Client: I have a nanobody designed against a UPF0033 domain-containing protein from Rhodobacterales.

Target: MDTDAYDPGIPPDLVIDTRGLLCPLPVLRARKALKALEPGAILEMSADDPAARIDVPHFCTEQGHVLLSLREDGADLVFRLRKGG

Starting binder: EVQLVESGGGLVQPGGSLTLSCAASGFTFSNYIMAWYRQAPGKKRELVAGILNDGDTYYADSVKGRFTISRDNAKNSVYLQMNSLRAEDTAVYYCAAFTSGTKEWVPFEDYWGQGTLVTVSS

Backbone model:
């Protein structure tokens, strides 16, 4: 597994909140936020559209980012991802 | 060891039907989101369908109404029923598994099968 760089105690470099947005808007917001970050940086993003459970992993695969970890409480989803180079 | 093994690919005529299967092992199947992706030659891999661990389904616009994803947690299997097949559906189809969330932070893991070829041709 490639979780060697995963560390839940390290704060993210940027946090965005996309709750209330329907897909594809959460990943479009994530893409915009990632443009401001250097490769290797960690973005934390919140979402509450259930489709984000598929859309965020797909976005990471397509764009070459690494989805590191997630948390889910009811409808509230939080993802941490690392910007690919 | 995690394994996802696709089967059911083959040659089919336009308008025909085909069922793909994916057998999973090495993880707790009911805790994972399952998906089908496909990749045609010279194209990027694209999402076809997904099914959450609670059974909710999602489809790409290009396959809505023609394809159905389903899962059988007792058999650790996910299926893709493909109807009204078209030439543009020709691709290698991949089964994927994604970590679902819990109230605690969990690492994300993704697992991928080796793919099964579907060719739609007269």
């Amino acid at each position: 597994m490639d979780t060697d760089a995963y560390d839940p105690g390290i704060p993210p470099d940027l946090v965005i909140d996309t709750r209330g947005l329907l897909c594809p808007l959460p990943v479009l917001r994530a893409r915009k936020a990632l443009k401001a970050l250097e490769p290797g940086a960690i973005l934390e993003m919140s979402a509450d559209d259930p489709a984000a459970r598929i859309d965020v992993p797909h976005f990471c695969t397509e764009q070459g980012h690494v989805l590191l970890s997630l948390r889910e409480d009811g409808a509230d989803l939080v993802f941490r991802l690392r910007k690919g180079g | 060891e995690v394994q996802l093994v696709e089967s059911g690919g083959g040659l089919v005529q336009p308008g025909g039907s085909l069922t793909l299967s994916c057998a999973a092992s090495g993880f707790t199947f009911s805790n994972y989101i399952m998906a089908w992706y496909r990749q045609a030659p010279g194209k990027k891999r694209e999402l076809v369908a997904g099914i959450l661990n609670d059974g909710d389904t999602y489809y790409a616009d290009s396959v809505k109404g023609r394809f159905t994803i389903s899962r059988d947690n007792a058999k650790n299997s996910v299926y893709l029923q493909m109807n009204s097949l078209r030439a543009e559906d020709t691709a290698v189809y991949y089964c994927a598994a994604f970590t679902s969330g819990t109230k605690e932070w969990v690492p994300f893991e993704d697992y991928w099968g080796q793919g099964t070829l579907v060719t739609v041709s007269s």

How does it sit?

Consultant: These structures are modeled, so read every effect on binding as computed, not measured. Numbering runs sequentially along each chain.

The binder's CDR3 loop lies along a target strand, with Thr102 and Lys103 making backbone hydrogen bonds to target Glu72, Val106 to Leu70, and Phe108 to Leu68. Binder Trp105 lies across the target's strands, and Phe108 reaches toward a helix. Binder Ile33, Leu47, Leu52 and Tyr58 gather around target Ile54 on the helical side, while binder Tyr37 hydrogen-bonds to target His58.

Client: What does Val106→Met in the binder's CDR3 do?

Consultant: It is disfavored by the calculation relative to the start. Methionine keeps the backbone bond to target Leu70 but loses valine's packing there, perhaps because a short, branched side chain fits better. Binder Tyr37 also loses its bond to target His58, and Trp105 its contact with target Glu44.

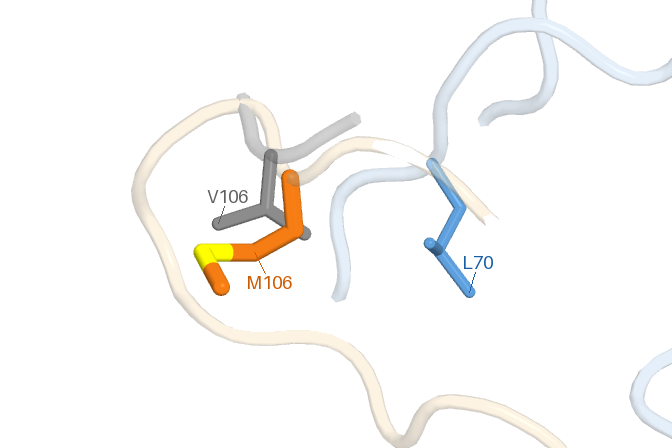
Val106→Met beside target Leu70, with the old side chain gray, the new one orange and the target blue. Each close-up shows one of several predicted models, with close polar atoms joined by dashes; a bond that most other predictions lack is treated as absent in the text.

Client: And Trp105→Tyr, next door?

Consultant: The calculation strongly disfavors it. Tryptophan covers target Glu44, Ser69, Leu70, Arg71, Val78 and Arg80, whereas the tyrosine variant has no reliable predicted placement. A single ring may be too small to span that surface.

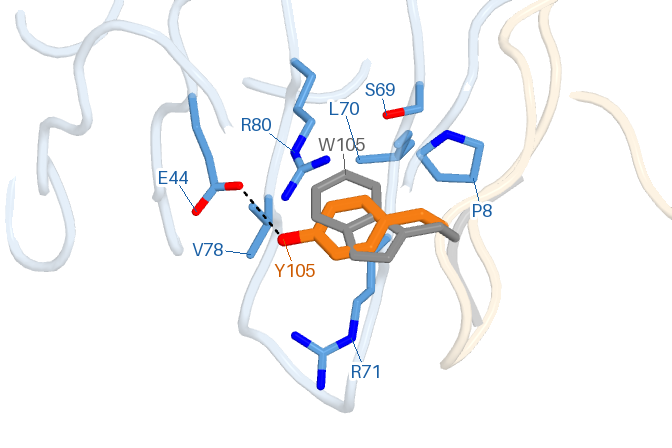
Trp105→Tyr among target Ser69, Arg71, Val78 and Arg80.

Client: What about Phe98→Arg, Thr102→Arg and Lys103→Asp together?

Consultant: This CDR3 combination is heavily disfavored, and how it would dock is unclear. In the start, Phe98 rests on target Pro57, Thr102 and Lys103 bond to target Glu72, and Lys103 forms a salt bridge with target Asp73. Aspartate could turn that attraction into repulsion, but no mutation can be singled out.

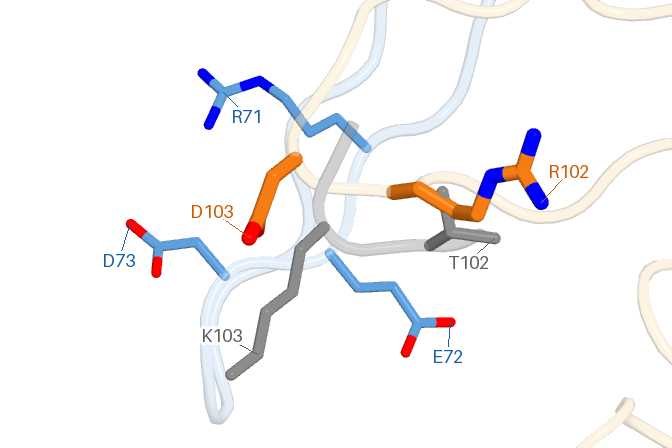
Thr102→Arg and Lys103→Asp near target Arg71, Glu72 and Asp73.

Client: How does Phe108→Met fare?

Consultant: It is disfavored by a wide margin. The phenylalanine ring sits against target Pro57, Leu67 and Leu70, and with methionine no convincing complex emerges. Both are hydrophobic, so the ring's flat, rigid shape probably matters.

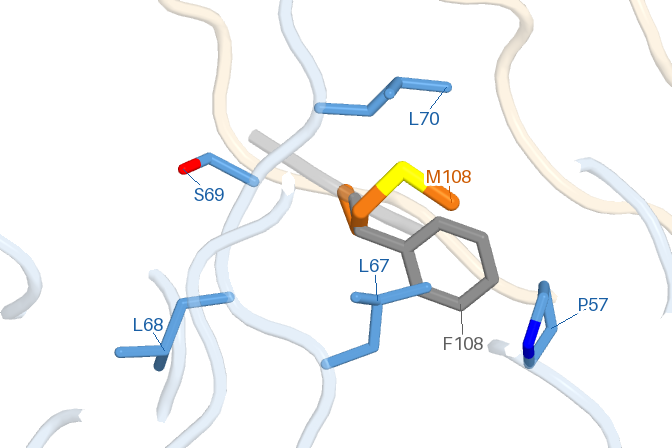
Phe108→Met beside target Pro57, Leu67 and Leu70.

Client: Suppose we combine Ile33→Phe in CDR1 with Trp105→Arg and Val106→Trp.

Consultant: The calculation strongly disfavors that, so the start remains the best design so far. Ile33 originally touches target Arg53 and Ile54, while Trp105 and Val106 meet target Leu70. The variant cannot be placed with confidence. Losing the broad ring at 105 or crowding the other sites could each contribute.

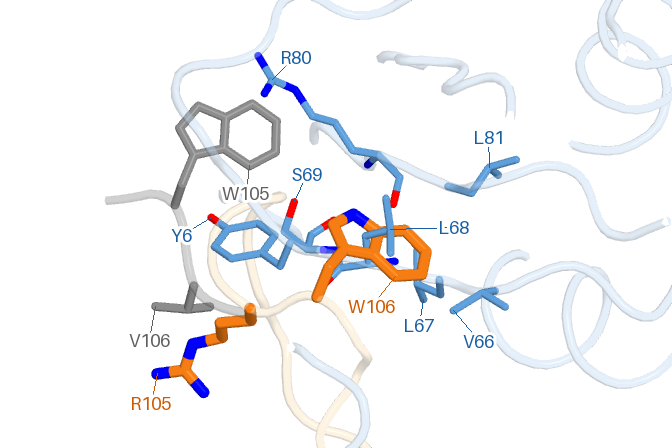
Trp105→Arg and Val106→Trp laid onto the earlier design's pose, near target Tyr6, Leu68, Ser69 and Arg80.

Client: What happens with Gly101→Pro in CDR3?

Consultant: It is favored by the calculation and becomes the best design so far. Glycine only grazes target Leu70 and Glu72, whereas proline nestles against both, plus Arg53, Arg71 and Leu77. Its ring plausibly fills empty space and stiffens the loop. Binder Lys103 gives up its backbone bond to target Glu72 and its packing against Asp73, apparently an affordable trade.

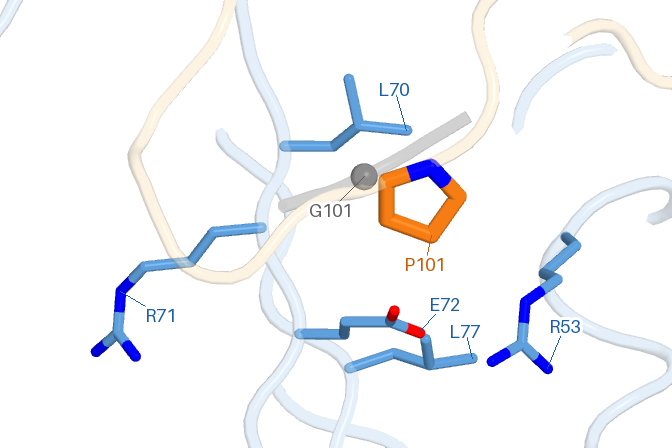
Gly101→Pro among target Arg53, Leu70, Arg71, Glu72 and Leu77.

Client: With Pro101 carried forward, what about Lys103→Val?

Consultant: That variant is strongly disfavored. Lysine and valine alike only brush target Arg71 and Glu72, so the contacts don't explain the drop.

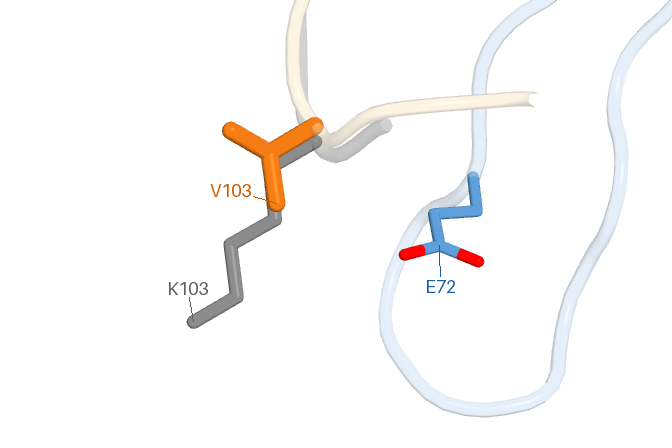
Lys103→Val near target Glu72.

Client: And Phe108→Leu?

Consultant: The calculation disfavors it sharply. Phenylalanine's fit against target Pro57, Leu67 and Leu70 gives way to an uncertain pose. Leucine, like methionine, is nonpolar but presumably cannot reproduce the aromatic face.

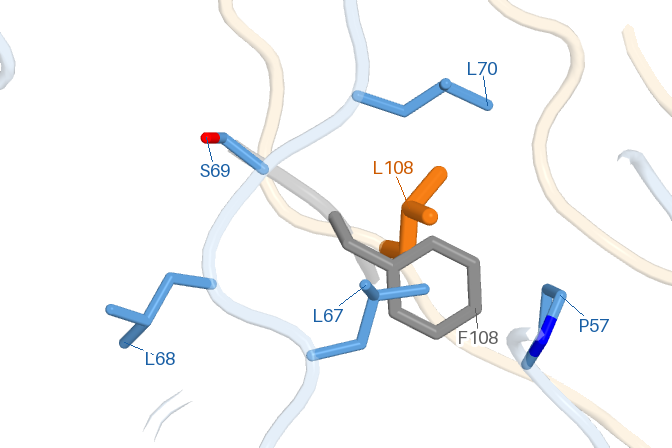
Phe108→Leu beside target Pro57, Leu67 and Leu70.

Client: How about Tyr58→Lys in CDR2, with Lys103→Ser and Val106→Thr?

Consultant: Together they are disfavored. In the best design so far, Tyr58 lies against target Ala51 and Ile54 and hydrogen-bonds to the Ala51 backbone. Lysine exchanges all that for a salt bridge with target Asp55. Ser103 stays peripheral, Thr106 keeps its backbone bond but not its packing with target Leu70, and binder Ile33 leaves target Ile54. The lost packing may outweigh the new charge pair, though the mutations' shares are unknown.

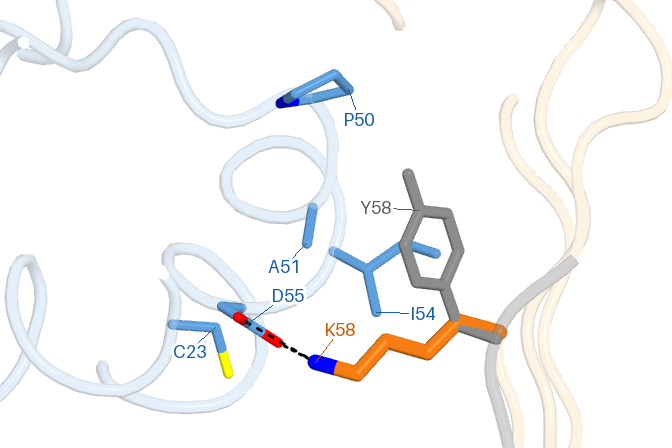
Tyr58→Lys near target Ala51, Ile54 and Asp55.

Client: What does Tyr58→Arg do alone?

Consultant: It is disfavored by the calculation as well. Arginine still touches target Ala51 and Ile54, and adds packing and a salt bridge with Asp55. However, the hydrogen bond to Ala51 disappears, as does binder Ile33's contact with target Ile54. A salt bridge here seems not to repay tyrosine's fit.

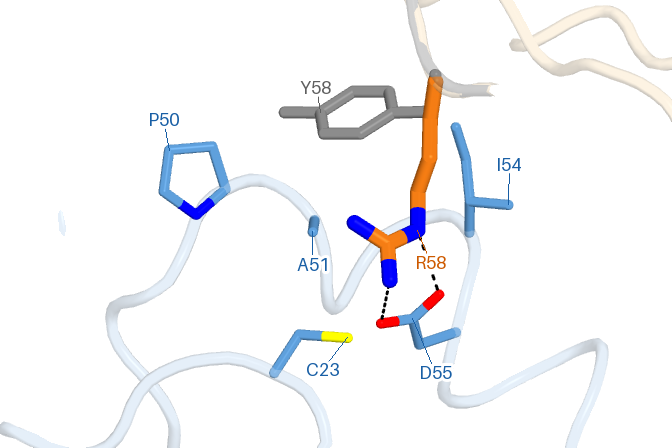
Tyr58→Arg near target Ala51, Ile54 and Asp55.

Client: And Trp105→Phe?

Consultant: This one is heavily disfavored. Tryptophan's spread from target Ser69 across to Val78 and Arg80 is replaced by no dependable binding mode. Taken with the tyrosine result, this suggests that aromatic character is insufficient and the larger indole ring matters.

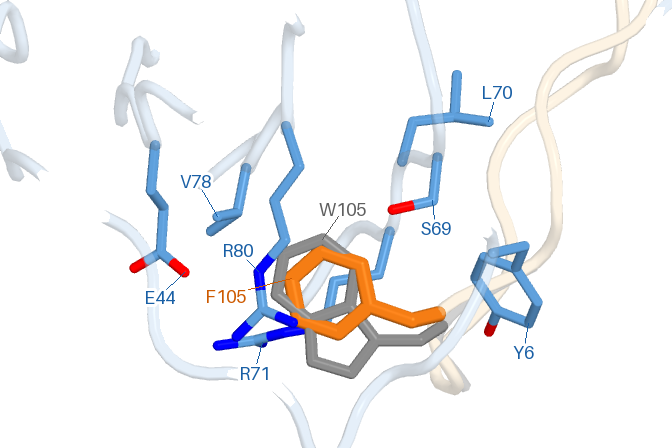
Trp105→Phe among target Ser69, Arg71, Val78 and Arg80.

Client: What about Gly50→Leu in CDR2?

Consultant: The calculation disfavors it strongly. Glycine hardly reaches target Ile54, while leucine presses against it, and binder Trp105 gains target Phe79. But binder Ile33 loses target Ile54, and binder Tyr37 and Leu47 both lose target His58. The added bulk probably displaces its neighbors, so a new contact can come at a net cost.

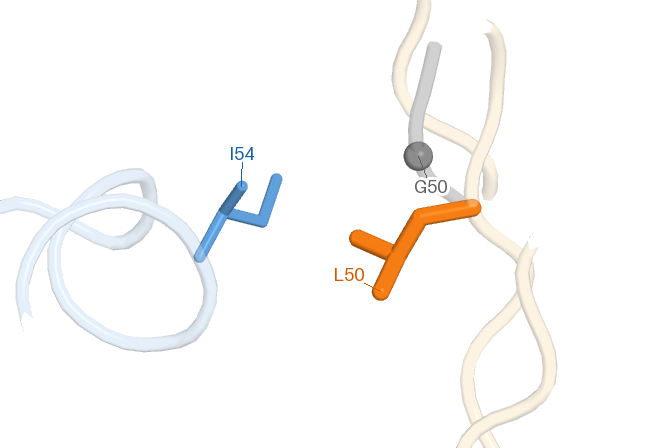
Gly50→Leu beside target Ile54.

Client: Take Leu52→Asn in CDR2 with Thr102→Val and Phe108→Met.

Consultant: That set is strongly disfavored, with no trustworthy pose. Beforehand, Leu52 leans on target Arg53 and Ile54, Thr102 bonds to the backbone of target Glu72, and Phe108 occupies its hydrophobic patch. Phe108→Met is damaging by itself in the starting design and may suffice here; the other mutations' effects are unresolved.

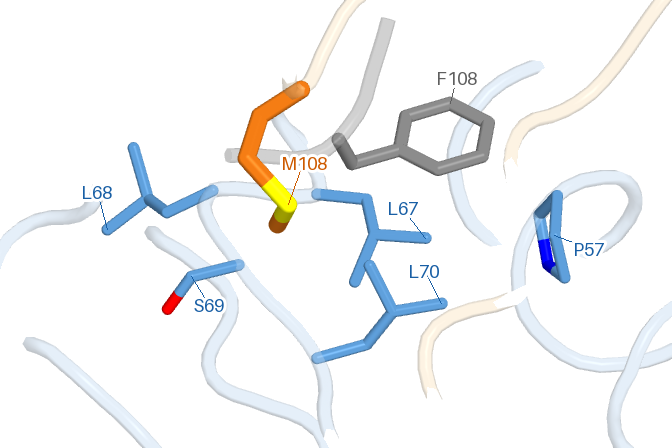
Phe108→Met laid onto the earlier design's pose, beside target Pro57, Leu67 and Leu70.

Client: How does Tyr58→Asp compare?

Consultant: It is disfavored. Tyrosine's contacts with target Ala51 and Ile54 vanish, and aspartate brings a negative charge close to target Asp55. Binder Tyr37 and Leu47 also let go of target His58. Repulsion may contribute, but arginine loses too, so the missing tyrosine interactions are the likelier common cause.

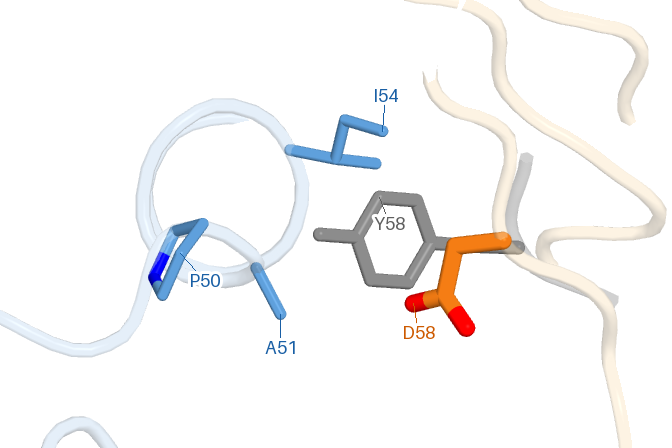
Tyr58→Asp near target Pro50, Ala51 and Ile54.

Client: And Asp110→Leu, late in CDR3?

Consultant: The calculation favors it, making this the best design so far. Either residue only skims target Thr61. Elsewhere, target Ile54 gains contact with binder Phe98 and loses it with binder Leu47. Removing the charge might let the loop settle differently, but the direct contacts offer no explanation.

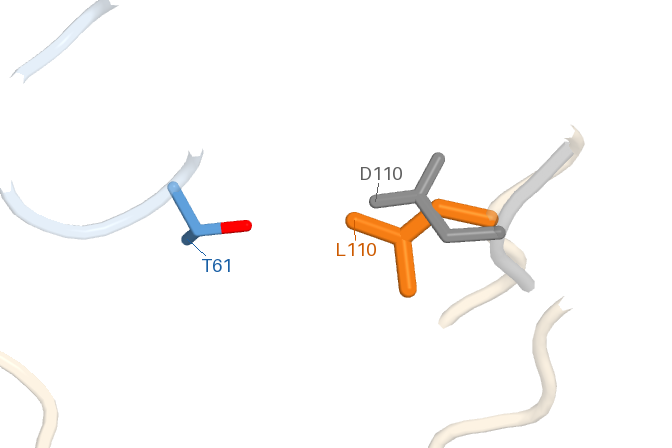
Asp110→Leu near target Thr61.

Client: Keeping Pro101 and Leu110, what about Ile33→Trp, Thr102→Arg and Phe108→Ile?

Consultant: They are disfavored by a large margin, and the binder's position becomes uncertain. The original residues meet target Arg53 and Ile54, the Glu72 backbone, and the patch around Pro57, respectively. Losing the ring at 108 fits the earlier pattern, though added bulk at 33 or 102 could also hurt.

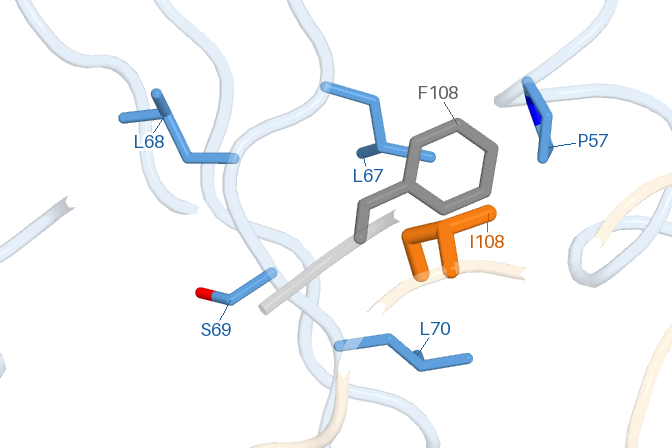
Phe108→Ile beside target Pro57, Leu67 and Leu70.

Client: What if Phe108→Ile comes with Leu52→Asp and Phe98→Ser?

Consultant: Again the calculation strongly disfavors the variant, and no clear complex forms in the model. Leu52 normally covers target Arg53 and Ile54, and Phe98 covers target Ile54 and Pro57. Making both polar while removing the ring at 108 probably strips away too much hydrophobic surface.

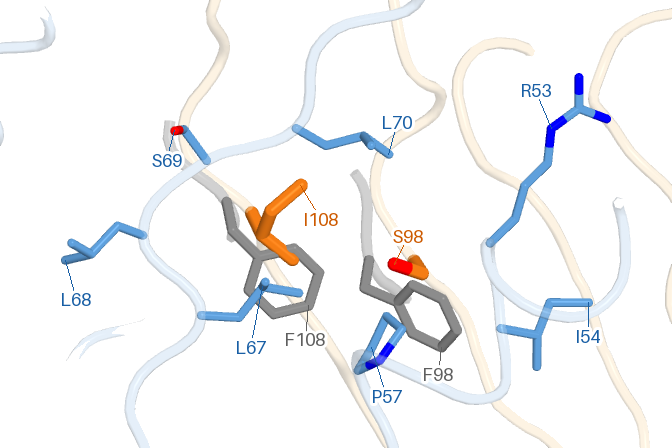
Phe108→Ile and Phe98→Ser near target Ile54, Pro57, Leu67 and Leu70.

Client: And Leu52→Phe, Asp56→Gly and Phe98→Leu?

Consultant: This combination is favored by the calculation, and all three join the best design so far. Phe52 retains leucine's contacts with target Arg53 and Ile54. Leu98 keeps target Pro57 but drops Ile54, and CDR2 position 56 has no consistent target contact before or after. Binder Asp54 gains a salt bridge with target Arg53, while target Ile54 regains binder Leu47 and loses binder Ile33. The helical side may be better seated, but no single mutation can take the credit.

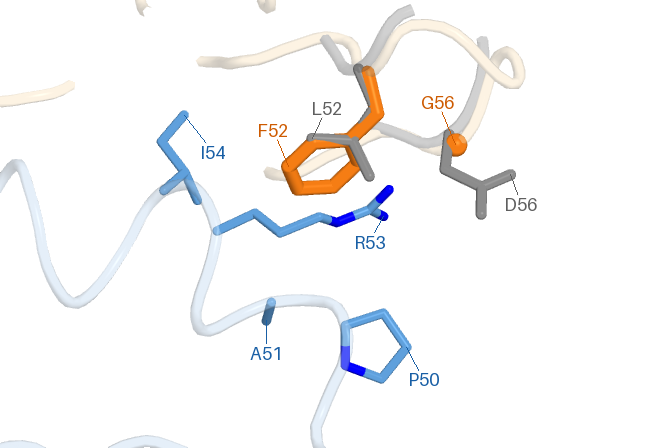
Leu52→Phe and Asp56→Gly with target Pro50, Ala51, Arg53 and Ile54.

Client: On that design, what does Phe108→Pro do?

Consultant: It is strongly disfavored, leaving no credible docked arrangement. Proline lacks both the aromatic ring that meets target Pro57, Leu67 and Leu70 and a backbone amide hydrogen, so it may also disrupt the pairing with target Leu68.

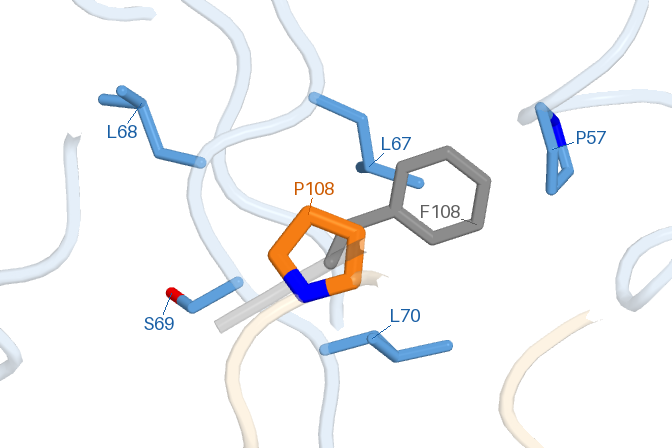
Phe108→Pro beside target Pro57, Leu67, Leu68 and Leu70.

Client: Which design is best overall?

Consultant: The one carrying Leu52→Phe, Asp56→Gly, Phe98→Leu, Gly101→Pro and Asp110→Leu. It is strongly favored over the start, and its interface is predicted with confidence.

Final binder: EVQLVESGGGLVQPGGSLTLSCAASGFTFSNYIMAWYRQAPGKKRELVAGIFNDGGTYYADSVKGRFTISRDNAKNSVYLQMNSLRAEDTAVYYCAALTSPTKEWVPFELYWGQGTLVTVSS

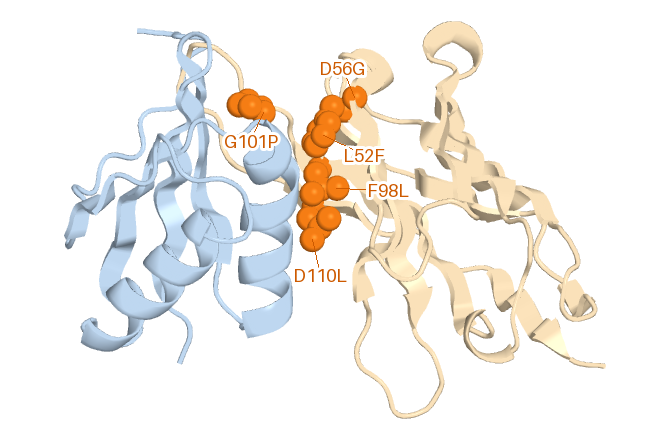
The whole final complex, with the target pale blue, the binder pale orange and side chains that differ from the start as orange spheres.

Client: So what does this target want from a binder?

Consultant: The predictions favor a CDR3 that pairs with the target's strand, through backbone bonds from binder positions 102, 106 and 108 to target Glu72, Leu70 and Leu68. Along that loop they prefer tryptophan at 105 to span the strands, phenylalanine at 108 against target Pro57, Leu67 and Leu70, compact valine at 106, and proline at 101 between helix and strand.

On the helical side, they favor hydrophobic binder residues around target Arg53, Ile54 and Pro57, supplied by Ile33, Leu47, Phe52, Tyr58 and Leu98, with Gly50 leaving room. Polar links from binder Tyr37 to target His58 and from binder Asp54 to target Arg53 complete the modeled interface. Leucine over aspartate at binder 110 and lysine over valine at 103 are also preferred, for reasons the contacts leave open.

The predictions argue against shrinking the binder's Trp105, removing the ring of Phe108, putting a bulky residue at 50, or trading Tyr58 for a charged side chain, even one that gains a salt bridge.